# Fitting an antibody to the loops of a copper-binding protein

How does an antibody grip a surface where greasy side chains sit among histidines and charges? The target, a plastocyanin/azurin family copper-binding protein from Roseobacteraceae, poses this problem at a site made mostly of loops. A binder must cover nonpolar groups without stranding their polar neighbours.

Target sequence: MVRIHRFEFQPALVKVHVGDRIKWTNLDIAPHTATADAHGWDTQELSKGQSAEILVTEGMELGYFCAFHPHMKGTIEII

Starting antibody Fv: VH: EVQLVESGGGLVQPGGSLRLSCAASGFTDKGDHYSWVRQAPGKGLEWVASILLLINRIDYADSVKGRFTISADTSKNTAYLQMNSLRAEDTAVYYCARYDYEEFSMKLWGQGTLVTVSS VL: DIQMTQSPSSLSASVGDRVTITCRASQDIIYILAWYQQKPGKAPKLLIYSASNLHSGVPSRFSGSGSGTDFTLTISSLQPEDFATYYCQQLVTMPHTFGQGTKVEIK

Backbone model:
């Protein structure tokens, strides 16, 4: 699970296995997304308290950012 | 060096329309935000509208919703504010500002263009 | 909407004085607050971003502090060129509301 809090993805690096689901939960009042760098996947807009999941696939993009705040970056590591 | 230059202000009657322009340099497709901020004579700053080009997100102040439309033309590095159904209370200097998403601030401001809504 | 309330609305001070302006948010804005200086007839100018970071080229006598709902702009030794109106702004969520402004006059 990744918390979006204080304009950060927490943790910024998430370690997962193929077939896992990564859940983002927005704890900020500001809207956020987790958007793949080349837009291959996207949680869409998350308001405060909302969550979304993305399935981990072997070929998925591993770098992502918040589309509202592109300096907010996260990374997926498949182990 | 990025500069913002507003134009299109002037005198207009109540119920009229004006289109403001904000010309800028140094644009990229990602993270670009234009904001319009106005200041009535002798009053404080009021945020009016913003456009986030990356995801086509547009937001308006309640006081202008349904009357004002913000847009941008990335090929011209220009944002616009179409103001319809103008009222006397819309009289203000209109500033264009660029929101900096890394610093969370309006880092760059234009000089402002005056809009006067009067009979 | 998040309300931003500045105090005082105006003040008069002498050159060399320490001046303090406060800004209160109606909701937690974390640290997503900017301070601006505006002189008559001019566009606003960024002073402080993210509550406490000094914008490039701004004199070091300006500083910002605070988090959550209570924020402070301090001018450590007021200069004649600091005659202006000062605004805070929250940028955590739309609408990006401003405080009502604080006019600083030099005696």
């Amino acid at each position: 699970m990744v918390r979006i809090h204080r304009f950060e993805f927490q943790p910024a690096l998430v370690k997962v296995h193929v077939g896992d689901r990564i859940k983002w939960t927005n704890l900020d009042i500001a809207p956020h997304t987790a958007t793949a760098d080349a837009h291959g996947w996207d949680t869409q807009e998350l308001s405060k308290g909302q969550s979304a999941e993305i399935l981990v696939t072997e070929g998925m993009e591993l770098g992502y950012f918040c589309a509202f705040h592109p300096h907010m970056k996260g990374t997926i590591e498949i182990i | 060096e990025v500069q913002l230059v507003e134009s299109g202000g002037g005198l207009v009657q109540p119920g009229g329309s004006l289109r403001l322009s904000c010309a800028a340099s140094g644009f990229t497709d990602k993270g670009d935000h234009y904001s319009w901020v106005r200041q009535a004579p002798g009053k404080g700053l009021e945020w009016v509208a913003s456009i986030l080009l990356l995801i086509n997100r547009i937001d308006y102040a309640d006081s202008v919703k349904g009357r004002f439309t913000i847009s941008a033309d990335t090929s011209k590095n220009t944002a616009y504010l179409q103001m319809n159904s103008l009222r006397a209370e819309d009289t203000a200097v209109y500033y264009c500002a660029r929101y900096d998403y890394e610093e969370f601030s309006m880092k760059l401001w234009g000089q402002g263009t005056l809009v006067t809504v009067s009979s | 909407d998040i309300q931003m309330t500045q105090s005082p609305s105006s003040l008069s001070a002498s050159v060399g004085d320490r001046v303090t302006i406060t800004c209160r948010a109606s909701q937690d804005i974390i640290y997503i607050l900017a301070w601006y200086q505006q002189k008559p007839g001019k566009a606003p100018k960024l002073l402080i971003y993210s509550a406490s970071n000094l914008h490039s080229g701004v004199p070091s006598r300006f500083s910002g502090s605070g988090s959550g709902t209570d924020f402070t702009l301090t001018i450590s030794s007021l200069q004649p060129e600091d005659f202006a109106t000062y605004y805070c702004q929250q940028l955590v969520t739309m609408p990006h509301t401003f405080g009502q402004g604080t006019k600083v006059e030099i005696k």

All structures and binding outcomes here are computed predictions, not assay measurements. Binder residues carry H: for the heavy chain or L: for the light chain, and unprefixed residues, such as the histidine H71, belong to the target. Numbering is sequential along each chain. Each round mutates the baseline, the best design so far.

## Round 1

Does H:I55P/L:T93Q improve or worsen binding? It worsens predicted binding.

In the baseline, H:I55 in CDR-H2 rests on A67 and F68, while L:T93 in CDR-L3 grazes I29, A30 and P31. The variant cannot be placed reliably, so its contacts are unknown. Proline may distort CDR-H2, but glutamine could share the blame.

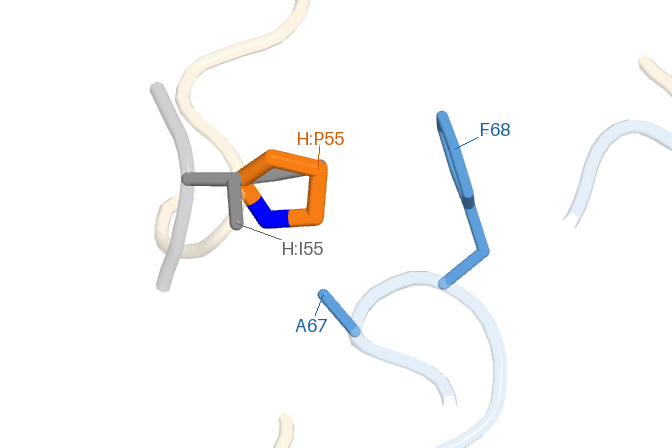
H:I55P is laid onto the baseline pose near A67 and F68, with the old side chain gray, the new one orange and target residues blue. Only one of the repeated predictions is pictured each time, with dashes for its possible hydrogen bonds; only those that persist from model to model count as bonds in the text.

## Round 2

Does H:G31F/L:I30N/L:Y31H raise, lower or preserve binding? It lowers it in the prediction.

In CDR-L1, L:I30 lies against R6 and F7, which L:Y31 only brushes. H:G31 in CDR-H1 skims P70. No dependable pose emerges. Polar asparagine plausibly covers F7 less well than isoleucine, and phenylalanine may crowd the space beside P70.

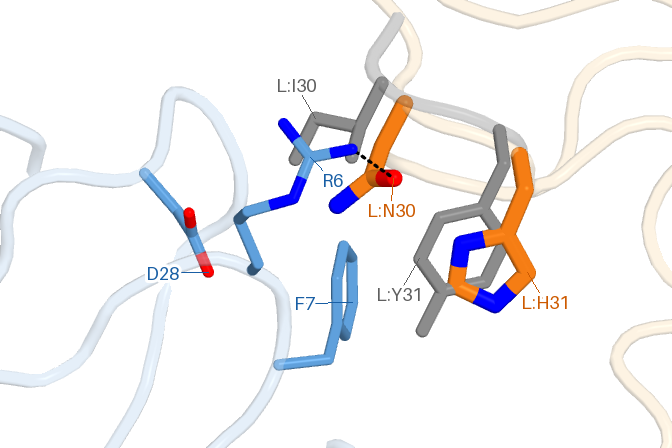
L:I30N/L:Y31H is shown with R6, F7 and D28.

## Round 3

What does H:G31A/H:L52V/H:Y99I do to binding? Nothing notable: predicted binding holds steady, and the baseline stays.

H:L52 in CDR-H2 packs against F68, whereas the shorter valine just reaches A67. Faint contacts from H:G31 to P70 and from H:Y99 in CDR-H3 to H69 lapse. The contacts do not explain why these losses cost so little.

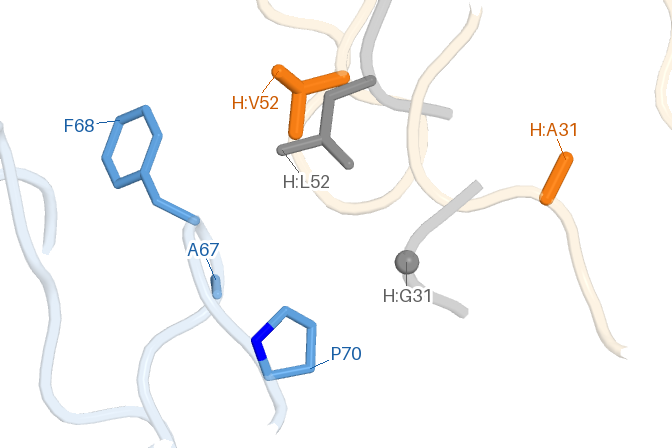
H:L52V/H:G31A appears beside A67, F68 and P70.

## Round 4

Does H:Y101L/H:F104E/L:V92W compromise binding? Yes, modelled binding suffers.

In CDR-H3, H:Y101 leans on P70 and H71 and hydrogen-bonds to H71 through its backbone. H:F104 covers F7 and H71, and L:V92 in CDR-L3 meets F7 and I29. The new arrangement is uncertain, but a charge beside F7 and a bulky tryptophan are both plausible liabilities.

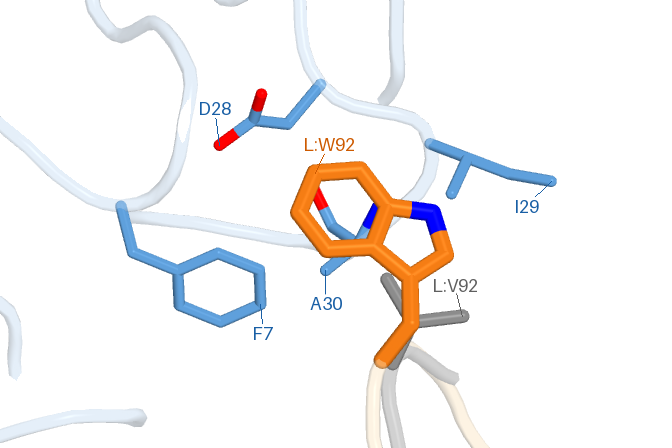
L:V92W is overlaid on the baseline pose near F7, I29 and A30.

## Round 5

Would H:Y101G/H:F104Y/L:V92G outcompete the baseline? No, it is predicted to lose.

The same three positions change, again without a trustworthy pose. The glycines remove side chains that meet P70, H71, F7 and I29, and may loosen both CDR3 loops. Any effect of the hydroxyl added at H:104 cannot be separated from theirs.

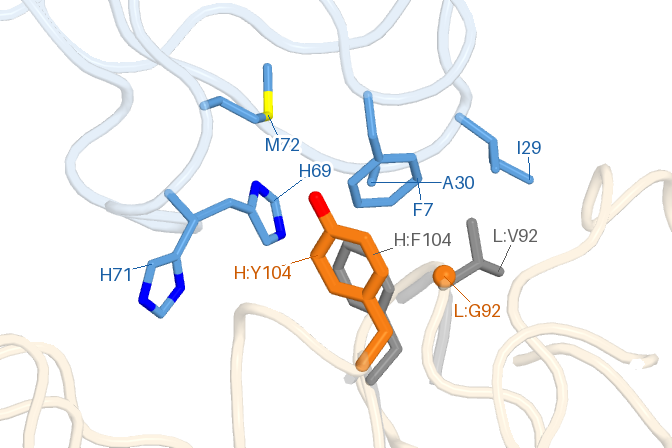
H:F104Y/L:V92G is drawn with F7, I29 and H71.

## Round 6

Is binding better or worse with H:F104Q/L:V92W/L:T93F? It is computed to be worse.

Glutamine replaces the ring covering F7 and H71 with a polar amide, while two large aromatics replace small residues near I29. Lost nonpolar contact and crowding are reasonable guesses, though no reliable structure confirms either.

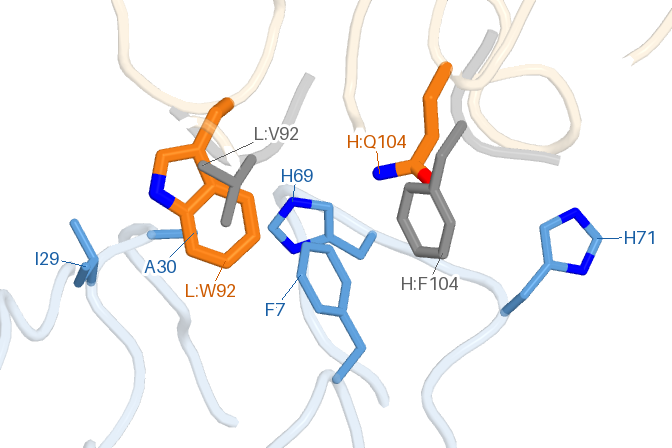
L:V92W/H:F104Q is shown near F7, I29 and H71.

## Round 7

Does binding rise, fall or hold with H:I55E/H:Y99E/L:T93I? It is expected to fall.

The variant's placement is unresolved. H:Y99 and L:T93 touch the target only lightly in the baseline, so suspicion falls first on H:I55E. A carboxylate against A67 and F68 would shed water with little compensation.

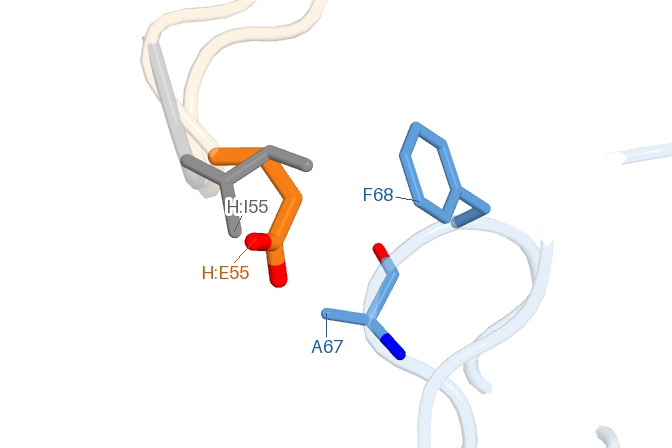
H:I55E is superposed on the baseline pose beside A67 and F68.

## Round 8

What effect does H:L54F/H:R57S/H:E102W have? It weakens predicted binding.

In CDR-H2, H:R57 forms a salt bridge with E45 and lies along F68. Serine has neither the charge nor the reach for that role. Larger rings also replace H:L54, against F65 and A67, and H:E102, against H71. With no credible pose, the lost bridge is only one candidate cause.

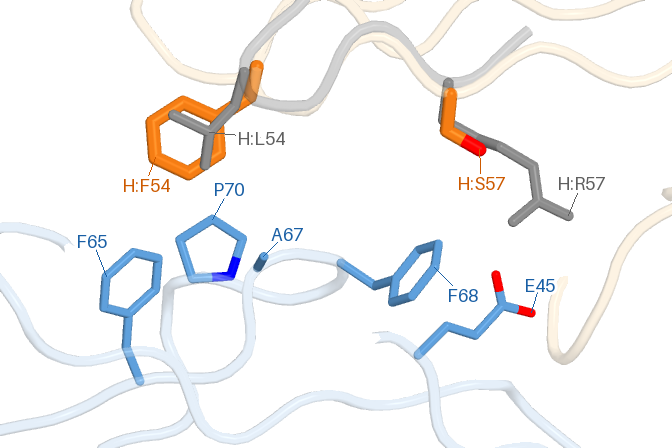
H:L54F/H:R57S appears with E45, F65, A67 and F68.

## Round 9

Does H:L52K/H:Y101F/L:Y31R impair binding? Yes, according to the prediction.

Lysine brings a charge to the nonpolar contact with F68, and arginine at L:31 could repel R6. Both seem more disruptive than removing a hydroxyl from the ring on P70 and H71, but the new contacts cannot be determined.

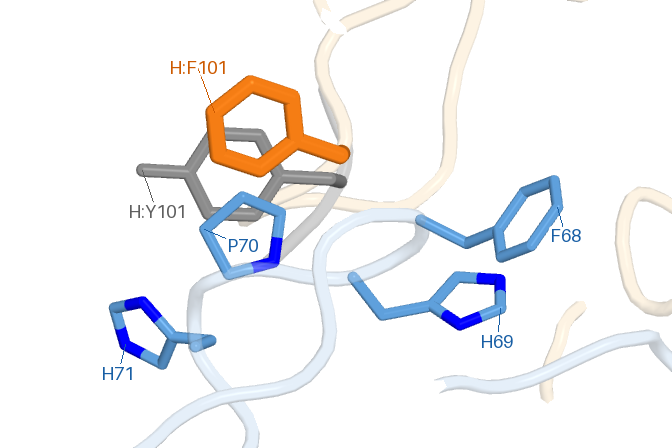
H:Y101F is drawn beside H69, P70 and H71.

## Round 10

Would H:L52R/H:Y99S/L:I32E beat the baseline for the target? No, the model suggests it would lose.

H:L52 sits on F68, and L:I32 in CDR-L1 sits on F7. Both become charged, while serine replaces a tyrosine that grazes H69. The variant finds no convincing pose, possibly because these phenylalanines are better served by hydrocarbon neighbours.

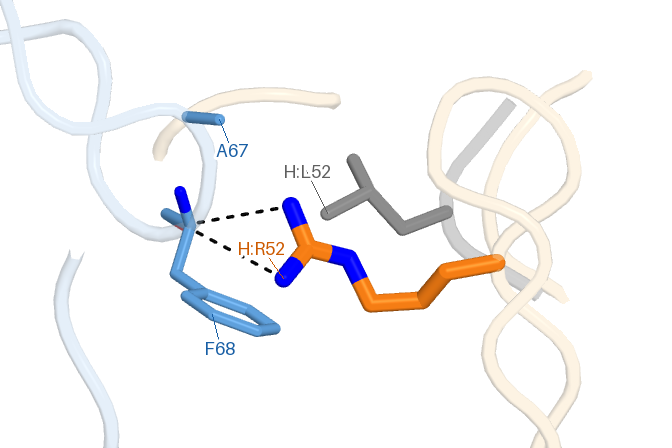
H:L52R is shown with A67 and F68.

## Round 11

Does H:L52A/H:R57K/L:V92I help or hurt binding? It hurts predicted binding.

Each mutation keeps its chemical class, yet the pose becomes uncertain. Alanine may leave a gap at F68, lysine lacks arginine's flat, branched head for pairing with E45, and isoleucine adds bulk against F7 and I29. Shape seems to matter alongside charge.

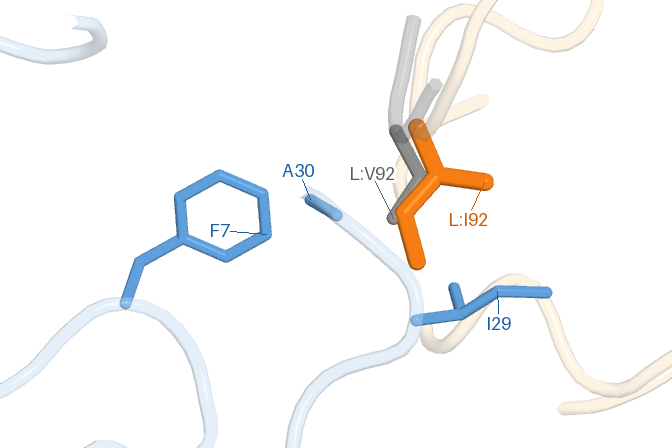
L:V92I appears near F7, I29 and A30.

## Round 12

Does H:L54I/H:E102Y/L:I30W raise, lower or preserve affinity? It lowers computed affinity.

Isoleucine shifts the branch point of the side chain on F65 and A67, tyrosine removes an acid beside H71, and tryptophan enlarges the residue facing R6 and F7. Any could spoil the fit, and the modelled complex is too uncertain to say which.

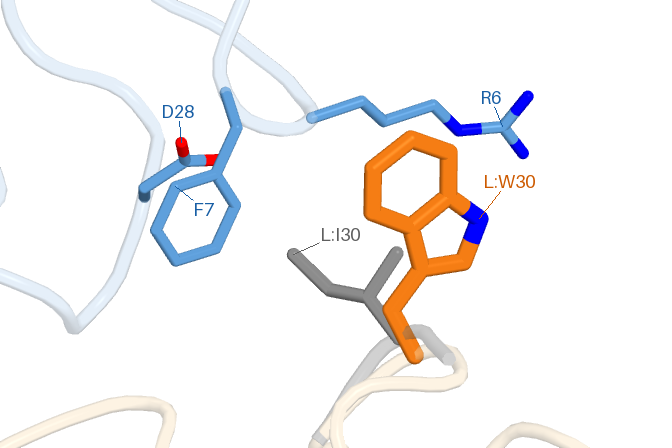
L:I30W is drawn with R6, F7 and D28.

## Round 13

What does H:Y101D/L:Y31F do to binding? It strengthens predicted binding, and both mutations enter the baseline.

Like tyrosine, H:D101 contacts P70 and H71, but it also reaches H69 and hydrogen-bonds to both the backbone and the side chain of H71. L:F31 merely brushes R6 and loses a faint touch on F7.

Aspartate therefore looks the likelier contributor, although it is not tested alone. A short hydrogen-bond acceptor may suit this histidine loop in a way that leucine, glycine and phenylalanine cannot.

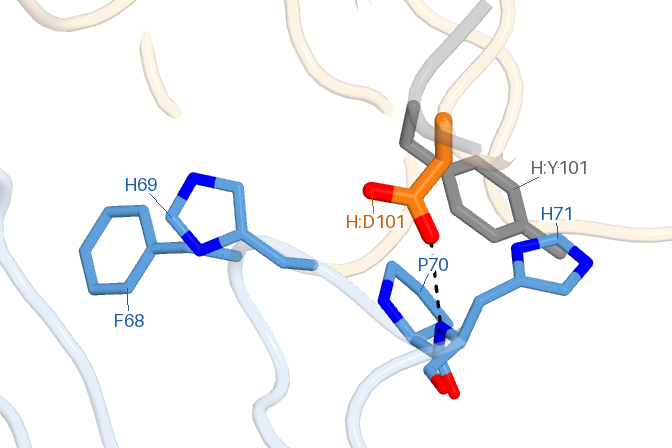
H:Y101D is shown beside H69, P70 and H71.

## Round 14

Does H:D101E/H:E102M/L:D28T compromise binding? Yes, predicted binding is far worse.

Glutamate keeps the charge of H:D101 but adds a methylene, which could misalign the hydrogen bonds to H71. Methionine removes the neighbouring acid, and threonine alters a marginal CDR-L1 contact with I29. Lacking a reliable pose, the argument from length remains an inference.

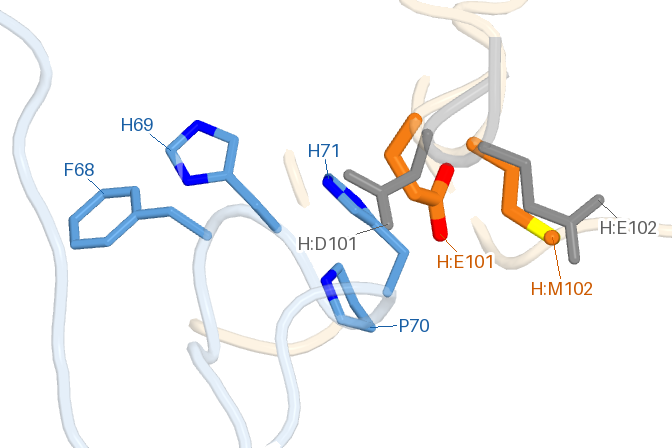
H:D101E/H:E102M appears with H69, P70 and H71.

## Round 15

Would H:L52V/H:E102Y/L:V92D outcompete the baseline? No, it is predicted to lose by a wide margin.

No clear binding mode survives. H:L52V is tolerated in round 3, in different company, which points toward the other mutations. Aspartate puts a charge against nonpolar F7 and I29, and tyrosine again displaces the acid beside H71.

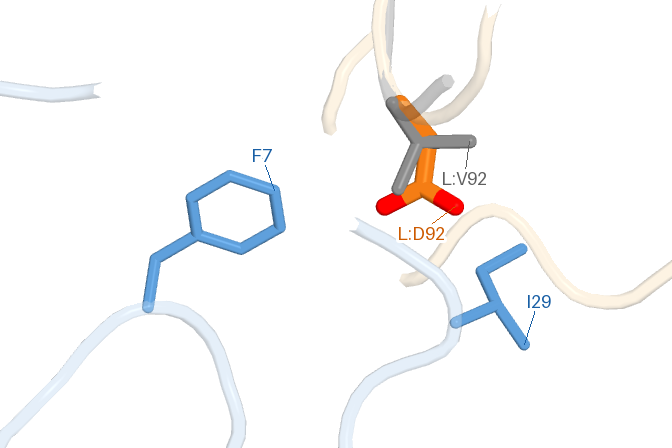
L:V92D is laid onto the baseline pose near F7 and I29.

## Round 16

Does H:Y34L/H:F104L/L:T93I improve or worsen binding? It improves predicted binding, and all three mutations carry forward.

In this baseline H:F104 packs only against F7, and leucine keeps that contact. L:I93 settles onto I29, where threonine only skims I29 and A30. Position H:34 in CDR-H1 has no consistent target contact before or after.

Better nonpolar coverage of I29 is a plausible explanation. However, L:T93I also appears in the losing variant of round 7, so it does not guarantee a gain.

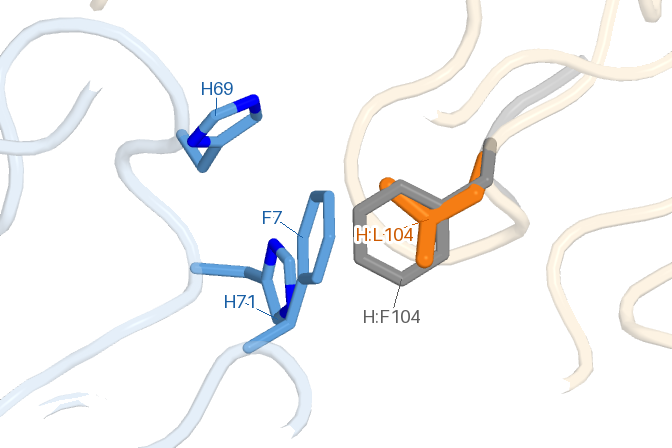
H:F104L is drawn near F7, H69 and H71.

## Round 17

Does H:D29S/H:L52I/L:I32V raise, lower or preserve binding? It raises predicted binding, and the variant becomes the baseline.

H:I52 still rests on F68 and L:V32 on F7, while H:29 in CDR-H1 makes no lasting contact in either form. The unchanged partners leave the gain unexplained, though subtly different hydrocarbon shapes might fit the rings better.

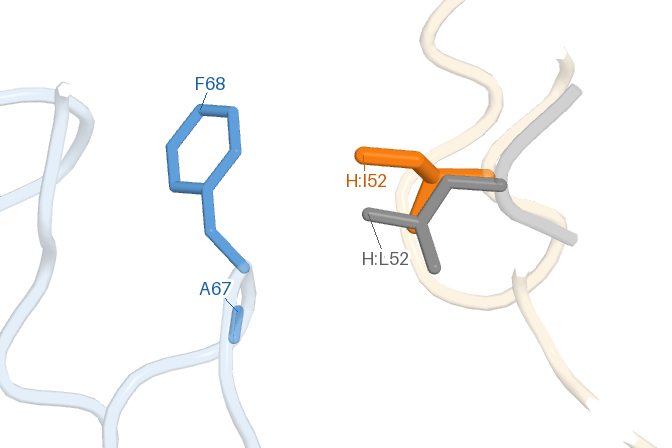
H:L52I is shown beside A67 and F68.

## What this target wants

The best design is that of round 17, carrying H:D29S/H:Y34L/H:L52I/H:Y101D/H:F104L and L:Y31F/L:I32V/L:T93I. It is predicted to bind far better than the start, with moderate confidence in its modelled interface.

Final sequence: VH: EVQLVESGGGLVQPGGSLRLSCAASGFTSKGDHLSWVRQAPGKGLEWVASIILLINRIDYADSVKGRFTISADTSKNTAYLQMNSLRAEDTAVYYCARYDDEELSMKLWGQGTLVTVSS VL: DIQMTQSPSSLSASVGDRVTITCRASQDIIFVLAWYQQKPGKAPKLLIYSASNLHSGVPSRFSGSGSGTDFTLTISSLQPEDFATYYCQQLVIMPHTFGQGTKVEIK

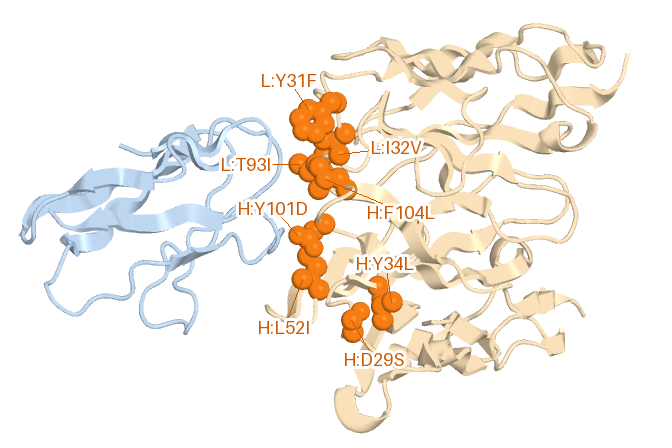
The whole final complex shows the target in pale blue, the binder in pale orange and side chains that differ from the start as orange spheres.

The predictions favor medium-sized aliphatic side chains over two nonpolar patches. H:I52 and H:I55 cover F68, with H:L54 on F65 and A67. In the other patch, H:L104, L:V32 and L:V92 surround F7, while L:V92 and L:I93 meet I29. Nearby, L:I30 and L:F31 lie against R6.

They also favor precisely placed charged groups. H:R57 pairs with E45 while resting on F68. The short acid H:D101 fits against H69, P70 and H71, keeping a hydrogen bond to the H71 backbone, and H:E102 contacts the same histidine.

The predictions argue against charges at H:52, H:55, H:104, L:32 and L:92, against cutting packing residues down to glycine or alanine, and against adding large rings at H:54, H:102, L:30 or L:92. Because every round changes several residues, these preferences are inferred from combinations.